Nanobody designs against an archaeal KEOPS complex Pcc1-like subunit

Target sequence: MKPESQLTFSFETHTEAAALGSVLRPEIKSDSRVKTMLEIKDSQLLLTINATDRNAFRSTVNSYARWIRLYEDIGGIE

Starting nanobody, numbered sequentially along the chain: QVQLVESGGGLVQAGGSLRLSCAASGIISSILQIGWYRQAPGKERELVAGILWVGGYTYYADSVKGRFTISRDNAKNTVYLQMNSLKPEDTAVYYCAADVDSPDGDQYWGQGTQVTVSS

This is the structural model for those sequences.
């Protein structure tokens, strides 16, 4: 079974969603174990992660969590 | 260097609800995400739900979507798993785990709490 999970980031404005998208887009990677897609809809940023197994999923989520922390440390997210 | 303590497990009838708690202590600033996992006898441990520490963004396994809700109380460094519409198939030991920002990708686990759903 191939898990698919979606992280949804909701903001007050499109500009805020786009700002996080700019940080995450260079880090979007797809390989044989993980396919990741980034979409911006209105004031939401959607990260869809399809992984072959739970460990691949976990590693991928951790990578994005690290970038989100960095982004917030420099004042990019409230 | 992160400690996790689960609580809230117990015996409940099918269709019922339980709320699990995962209290985190130690170097909280190192946490990337908290996940809930479960393991039934003779089965592999499986991911149930997770929440990113910064921003509080959540994700769920398909089997629990719409029934379980993960949340976090920032003031108490505690993550909750609200489990509704419980089924006998949800019977398992539930663990929370913290993934930390370290070179080796360290993960810290709680002791587990038993959830038993009777039909």
């Amino acid at each position: 079974m191939k898990p698919e999970s979606q992280l949804t980031f909701s903001f007050e404005t499109h500009t805020e969603a786009a700002a996080l998208g700019s940080v995450l887009r260079p880090e979007i990677k797809s390989d044989s174990r993980v396919k990741t897609m980034l979409e911006i809809k209105d004031s939401q940023l959607l990260l869809t992660i399809n992984a072959t197994d739970r460990n691949a999923f976990r590693s991928t989520v951790n990578s994005y969590a690290r970038w989100i922390r960095l982004y917030e440390d420099i004042g990019g997210i409230e | 260097q992160v400690q996790l303590v689960e609580s809230g497990g117990g015996l409940v009838q099918a269709g019922g609800s339980l709320r699990l708690s995962c209290a985190a202590s130690g170097i909280i600033s190192s946490i990337l995400q908290i996940g809930w996992y479960r393991q039934a006898p003779g089965k592999e441990r499986e991911l149930v739900a997770g929440i990113l520490w910064v921003g509080g963004y959540t994700y769920y396994a398909d089997s629990v979507k719409g029934r379980f809700t993960i949340s976090r109380d920032n003031a108490k460094n505690t993550v909750y798993l609200q489990m509704n519409s419980l089924k006998p198939e949800d019977t398992a030991v539930y663990y929370c785990a913290a993934d930390v920002d370290s070179p080796d990708g360290d993960q810290y686990w709680g002791q587990g709490t038993q959830v038993t759903v009777s039909s």

All structures and effects on binding described here were computed, not measured.

Design 1. Predicted affinity with Q107->E: an improvement over the starting design, the current lead at the outset. In the binder's CDR3, glutamine had rested against the target's helical R58. Glutamate kept that contact and formed salt bridges with target R54 and R58, so a negative charge probably suited this basic patch. Binder Y37 also gained a hydrogen bond to target R54, and binder L52 reached target F9. This design became the current lead.

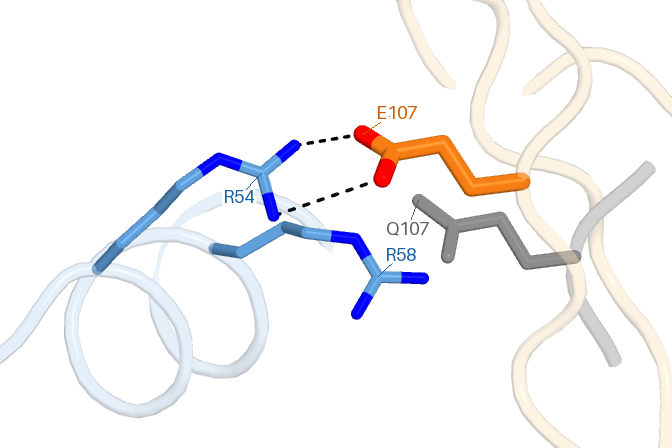
Q107->E beside target R54 and R58, with the old side chain in gray, the new one in orange and target residues in blue. Each close-up shows one of several predicted models, with close polar atoms joined by dashes; a bond that most other predictions lack is treated as absent in the text.

Design 2. For D99->S, the predicted binding outlook was strongly negative. This CDR3 aspartate had lain against target R58 and N62, forming a salt bridge with the first and a hydrogen bond with the second. The serine variant could not be placed reliably on the target. Being shorter and uncharged, serine presumably could not sustain that pairing, and D99 stayed.

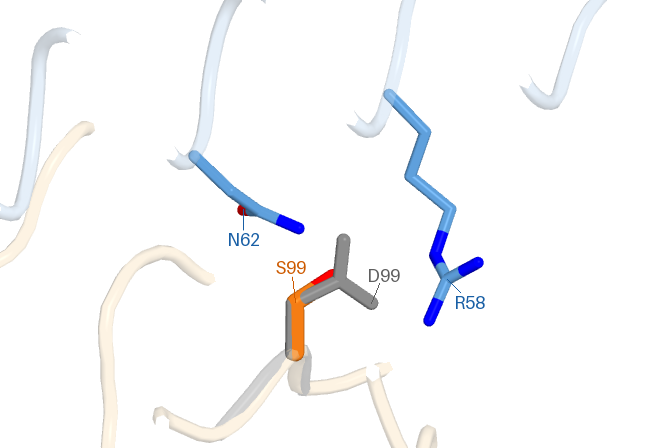
D99->S overlaid on the current lead's pose, with target R58 and N62.

Design 3. In terms of predicted binding, G105->D with D106->E was neither a gain nor a loss. Both sat in CDR3. Position 105 kept its backbone hydrogen bond to target R58 and added a salt bridge to target R66, while position 106 only grazed R58 with either side chain. Binder S102 gained a backbone hydrogen bond to R66, but binder L52 lost target F9. The added charge pairing brought no evident net benefit, and neither replacement was kept.

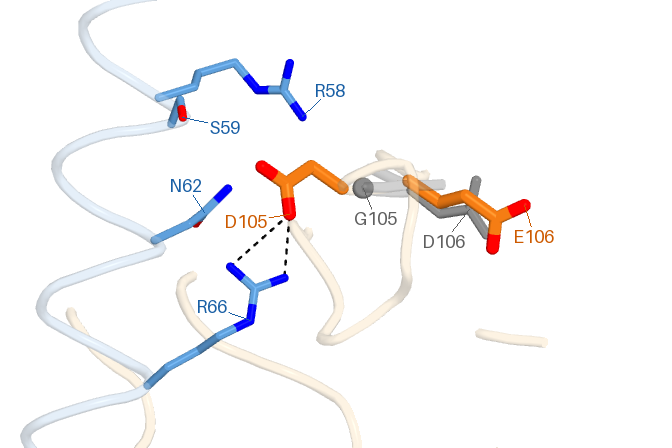
G105->D and D106->E near target R58, S59, N62 and R66.

Design 4. Predicted affinity with S30->F: essentially unchanged from the current lead. This CDR1 position only brushed target R69, whether it held serine or phenylalanine. The aromatic ring apparently found no surface to bury itself against, and the replacement was not carried forward.

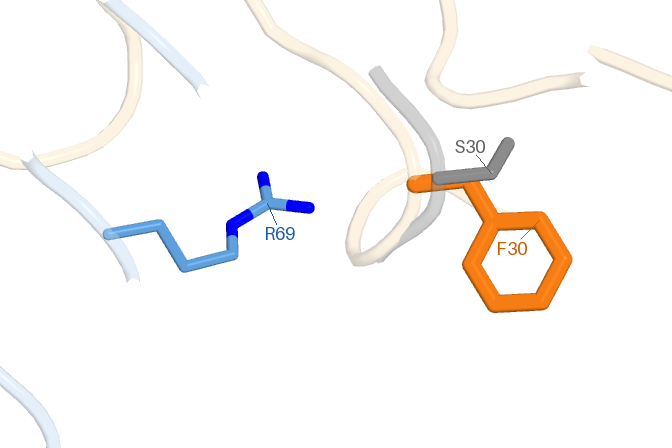
S30->F near target R69.

Design 5. For L32->W with Y57->L, the predicted binding outlook was strongly negative. In CDR1, L32 had fitted against N62, A65 and R66 on the target helix, while Y57 in CDR2 had covered the hydrophobic target residues F9, F11 and I68. No dependable complex emerged for the variant. Tryptophan may have crowded the helix, or leucine may have fitted the hydrophobic patch poorly, but the effects could not be separated. Both were dropped.

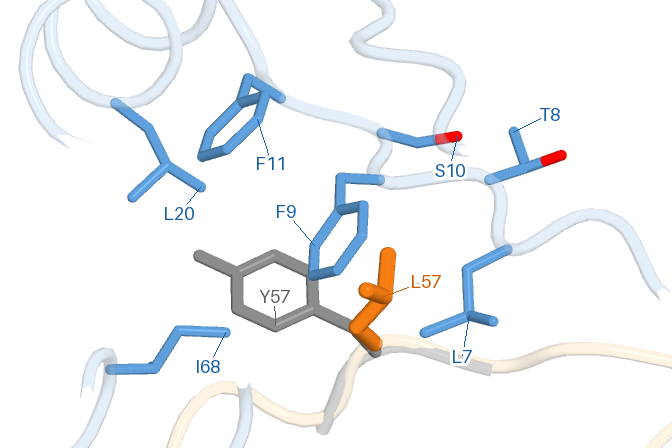
Y57->L overlaid on the current lead's pose, with target residues including F9, F11, L20 and I68.

Design 6. In terms of predicted binding, S29->Y was a large step backward from the current lead. S29 in CDR1 had hydrogen-bonded to target R69 through its backbone, and the tyrosine variant's placement was uncertain. Since tyrosine has the same backbone groups, that contact did not explain the result. The bulky ring may have disturbed the loop's shape. Serine was retained.

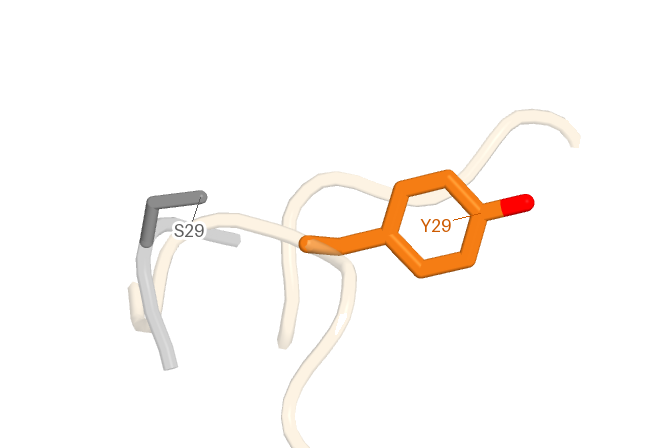
S29->Y overlaid on the current lead's pose, with no target residue close enough to be drawn.

Design 7. Predicted affinity with L32->M: a steep decline from the current lead. Methionine is hydrophobic and similar in size to leucine, yet the model found no convincing way to dock this variant. The helix surface at target N62, A65 and R66 seemed to need leucine's compact, branched shape. This also made L32->W a plausible contributor in design 5, without clearing Y57->L. Leucine stayed.

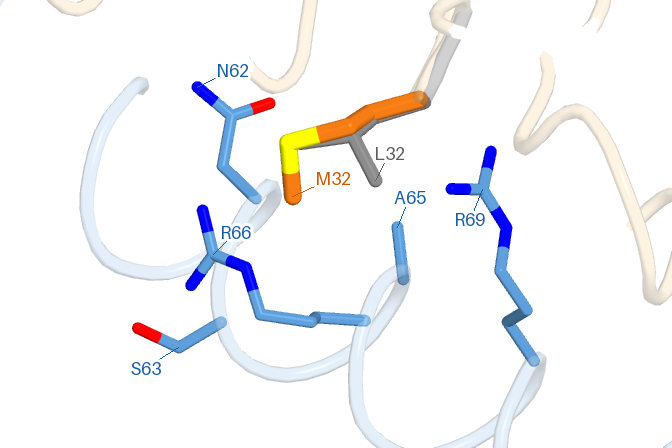
L32->M overlaid on the current lead's pose, with target N62, S63, A65, R66 and R69.

Design 8. For Y59->D with D99->N, the predicted binding outlook was strongly negative. Y59 in CDR2 had lain across target L7 and F57, bridging a strand and a helix, and binder D99 had engaged target R58 and N62. The variant had no trustworthy binding geometry. The pair put a charge where a hydrophobic contact had been and removed the charge from a salt bridge. Either could have been costly, and both were discarded.

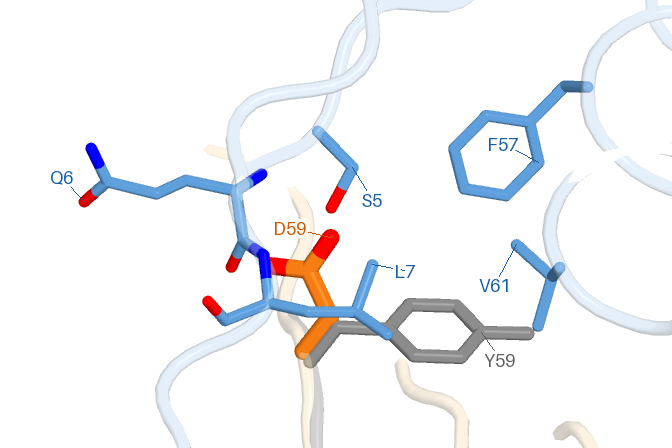
Y59->D overlaid on the current lead's pose, with target S5, Q6, L7, F57 and V61.

Design 9. In terms of predicted binding, D106->E alone left the current lead neither better nor worse off. Both acids made only glancing contact with target R58, so extra length at this CDR3 position apparently offered nothing. Read alongside design 3, this suggested that G105->D had also been roughly neutral. D106 was retained.

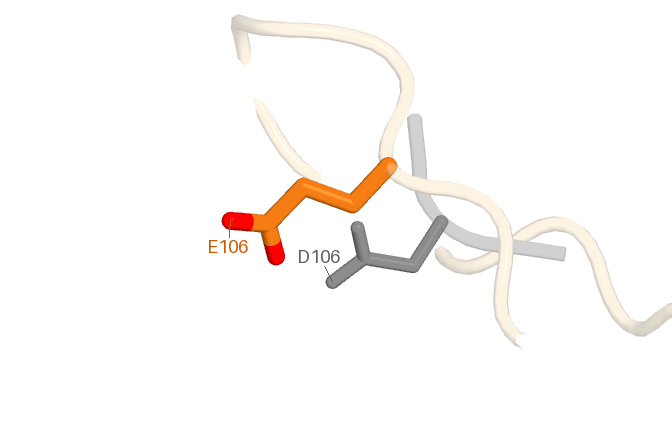
D106->E, with no target residue close enough to be drawn.

Design 10. Predicted affinity with D99->K: far below the current lead. The replacement reversed the charge that had paired with target R58, and the variant could not be positioned with confidence. A long, positive side chain was probably repelled by the arginine and poorly placed to take over the hydrogen bond to target N62. It was not kept.

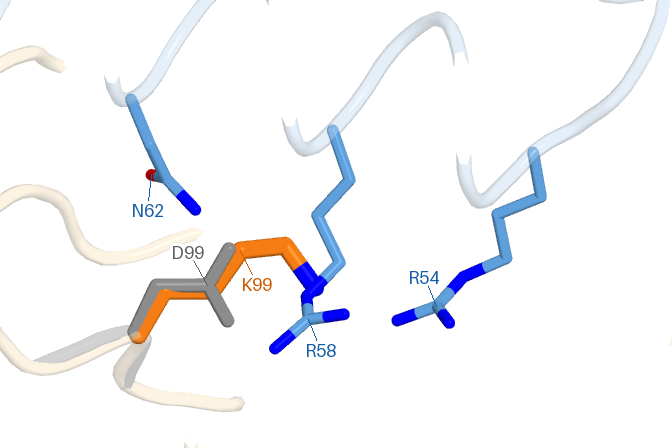
D99->K overlaid on the current lead's pose, with target R54, R58 and N62.

Design 11. For D99->E, the predicted binding outlook was strongly negative. Glutamate preserved the salt bridge to target R58, the hydrogen bond to target N62 and the packing against both. Over in CDR2, however, binder L52 lost target F9 and binder Y57 lost target F11. The extra methylene may have shifted the nanobody enough to loosen those contacts. Together with the serine and lysine results, this implied that position 99 needed both aspartate's charge and its length, so it stayed.

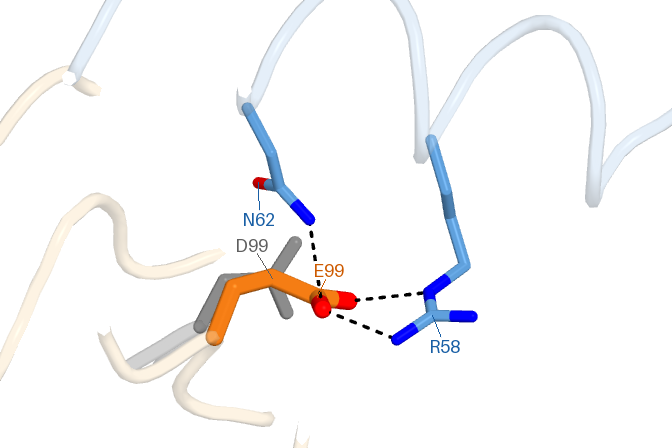
D99->E beside target R58 and N62.

Design 12. In terms of predicted binding, Y57->G was an improvement over the current lead. The CDR2 tyrosine had covered target F9, F11 and I68, whereas glycine merely skimmed L7, T8 and F9 on the target strand. Binder L52 gained contact with target V61, and framework L47 lost target F57. These contacts did not readily explain the gain, although removing the ring may have let the loop settle more comfortably. This design became the current lead.

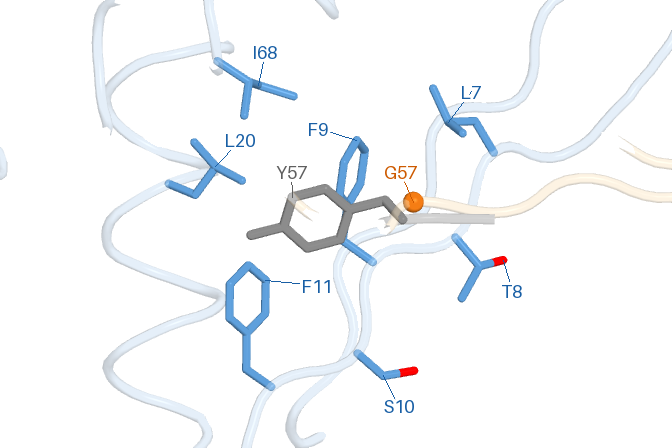
Y57->G near target residues including L7, T8, F9, F11 and I68.

Design 13. Predicted affinity with D99->S, now in the G57 background: far below the current lead. As in design 2, no reliable complex was obtained without the aspartate that had bonded to target R58 and N62. The change in CDR2 had evidently not relieved the dependence on this polar anchor, and D99 was kept.

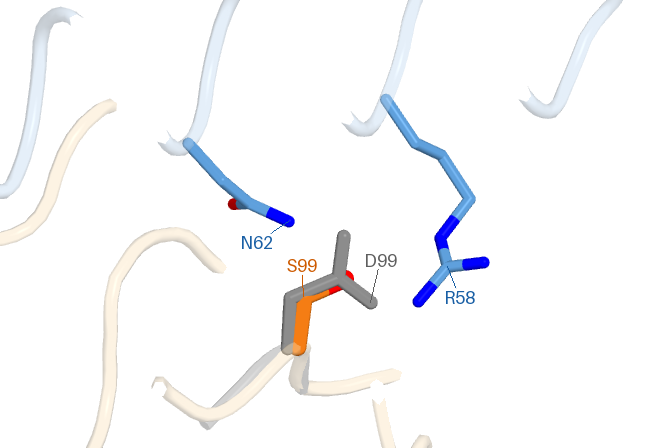
D99->S overlaid on the current lead's pose, beside target R58 and N62.

Design 14. For G55->L with G56->S, the predicted binding outlook was positive. In CDR2, G55 had made only faint contact with target F9, I68 and E72. Leucine settled against target F9, F11 and I68, the hydrophobic patch that binder Y57 had once covered, and binder V54 gained target A65. Position 56 stayed at the fringe of target T8. Refilling the patch was the likeliest explanation, though neither replacement was tested alone. Both entered the current lead.

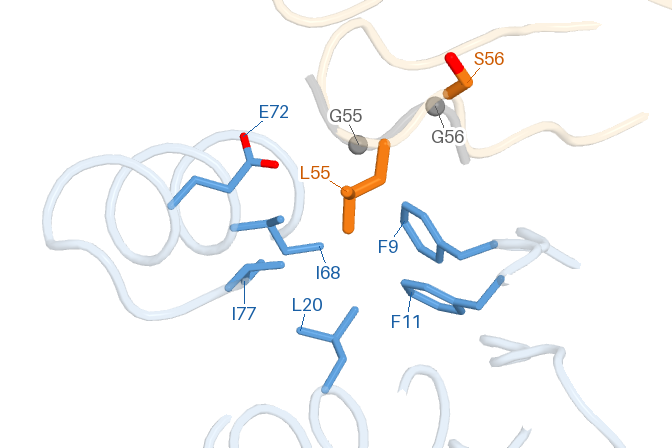
G55->L and G56->S with target F9, F11, L20, I68, E72 and I77.

Design 15. In terms of predicted binding, L52->W was a large step backward from the current lead. This CDR2 leucine had nestled among target L7, F9, V61 and A65, between strand and helix. Tryptophan kept those partners and reached target Y64 and I68 too, but binder V54 lost target A65. Despite touching more of the target, the larger ring probably overfilled the space and displaced its neighbor. L52 remained.

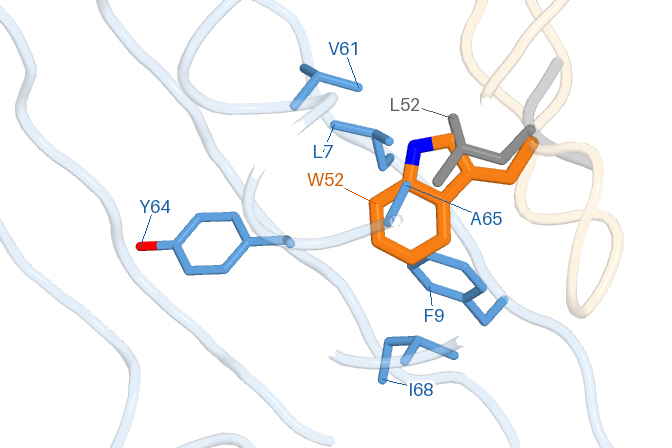
L52->W among target L7, F9, V61, Y64, A65 and I68.

Design 16. Predicted affinity with L55->W and D99->N: a decline from the current lead. Tryptophan kept leucine's partners, extended to target L20, Y71 and E72, and hydrogen-bonded to E72. Asparagine still touched target N62 but lost both the hydrogen bond to it and the salt bridge to target R58. Binder S30 gained a backbone hydrogen bond to target R69, while binder Q33 lost target V61 and framework Y37 lost target R54. Earlier results at position 99 pointed to asparagine as the likelier cause, leaving tryptophan's own effect unresolved. Neither was kept.

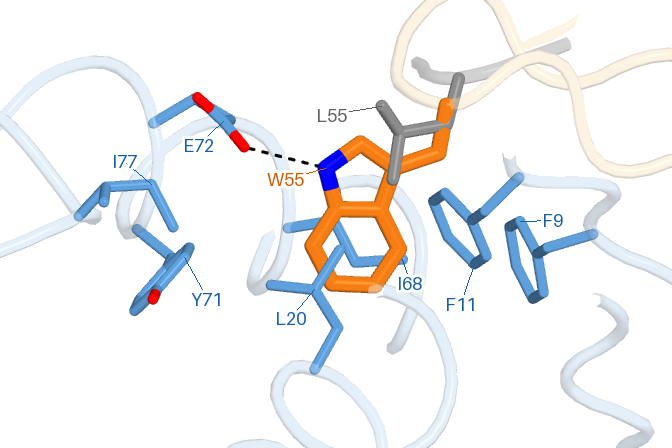
L55->W with target residues including F9, F11, L20, I68, Y71 and E72.

Design 17. For W53->V with G57->S, the predicted binding outlook was strongly negative. Position 53 in CDR2 had no persistent target contact with either side chain. Serine at 57 went beyond glycine's light touch, hydrogen-bonding to the backbone of target T8 and resting against target F9, and binder Y59 reached target S5. However, binder L55 lost target I68, and hydrogen bonds disappeared from binder S29 to target R69 and from binder Y37 to target R54. W53 may have supported the loop, or position 57 may have needed glycine's flexibility. The pair was dropped with the cause unsettled.

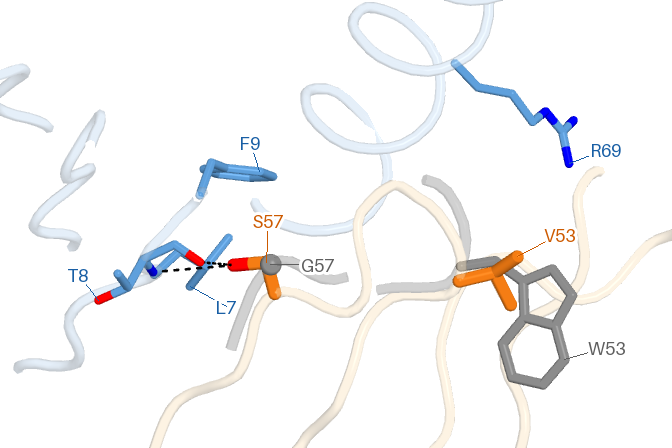
G57->S and W53->V with target L7, T8, F9 and R69.

The best overall was design 14, carrying Q107->E, G55->L, G56->S and Y57->G. Its interface was modelled with confidence, and its predicted binding was far better than that of the starting nanobody.

Final sequence: QVQLVESGGGLVQAGGSLRLSCAASGIISSILQIGWYRQAPGKERELVAGILWVLSGTYYADSVKGRFTISRDNAKNTVYLQMNSLKPEDTAVYYCAADVDSPDGDEYWGQGTQVTVSS

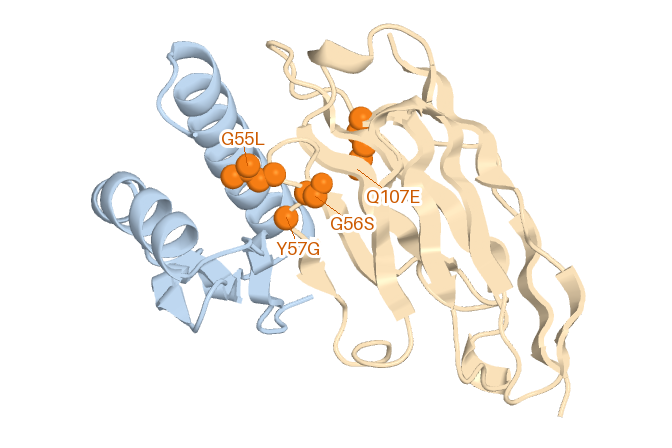
The whole final complex, with the target in pale blue, the binder in pale orange and side chains that differ from the start as orange spheres.

On the target's basic helical face, the predictions favored precisely placed acids: binder D99 against target R58 and N62, and binder E107 against target R54 and R58. Every design that replaced D99 fared worse, even with glutamate. Binder D101 paired with target R66, and framework Y37 and W109 rested against target R54, though these positions were never varied.

On the hydrophobic surface, the predictions favored leucines: binder L32 against target N62, A65 and R66, binder L52 between strand and helix, and binder L55, introduced with S56, over target F9, F11 and I68. Glycine was preferred to tyrosine at binder position 57, next to a backbone hydrogen bond between binder T58 and target T8. Binder Y59 supplied an aromatic contact with target L7 and F57, but was never replaced on its own.

The predictions argued against methionine at binder position 32, tryptophan at 52, tyrosine at 29 and the combination of W53->V with G57->S, while changes at 30, 105 and 106 offered little. They favored side chains of the right size and charge, and extra contacts alone were no guarantee of better predicted binding.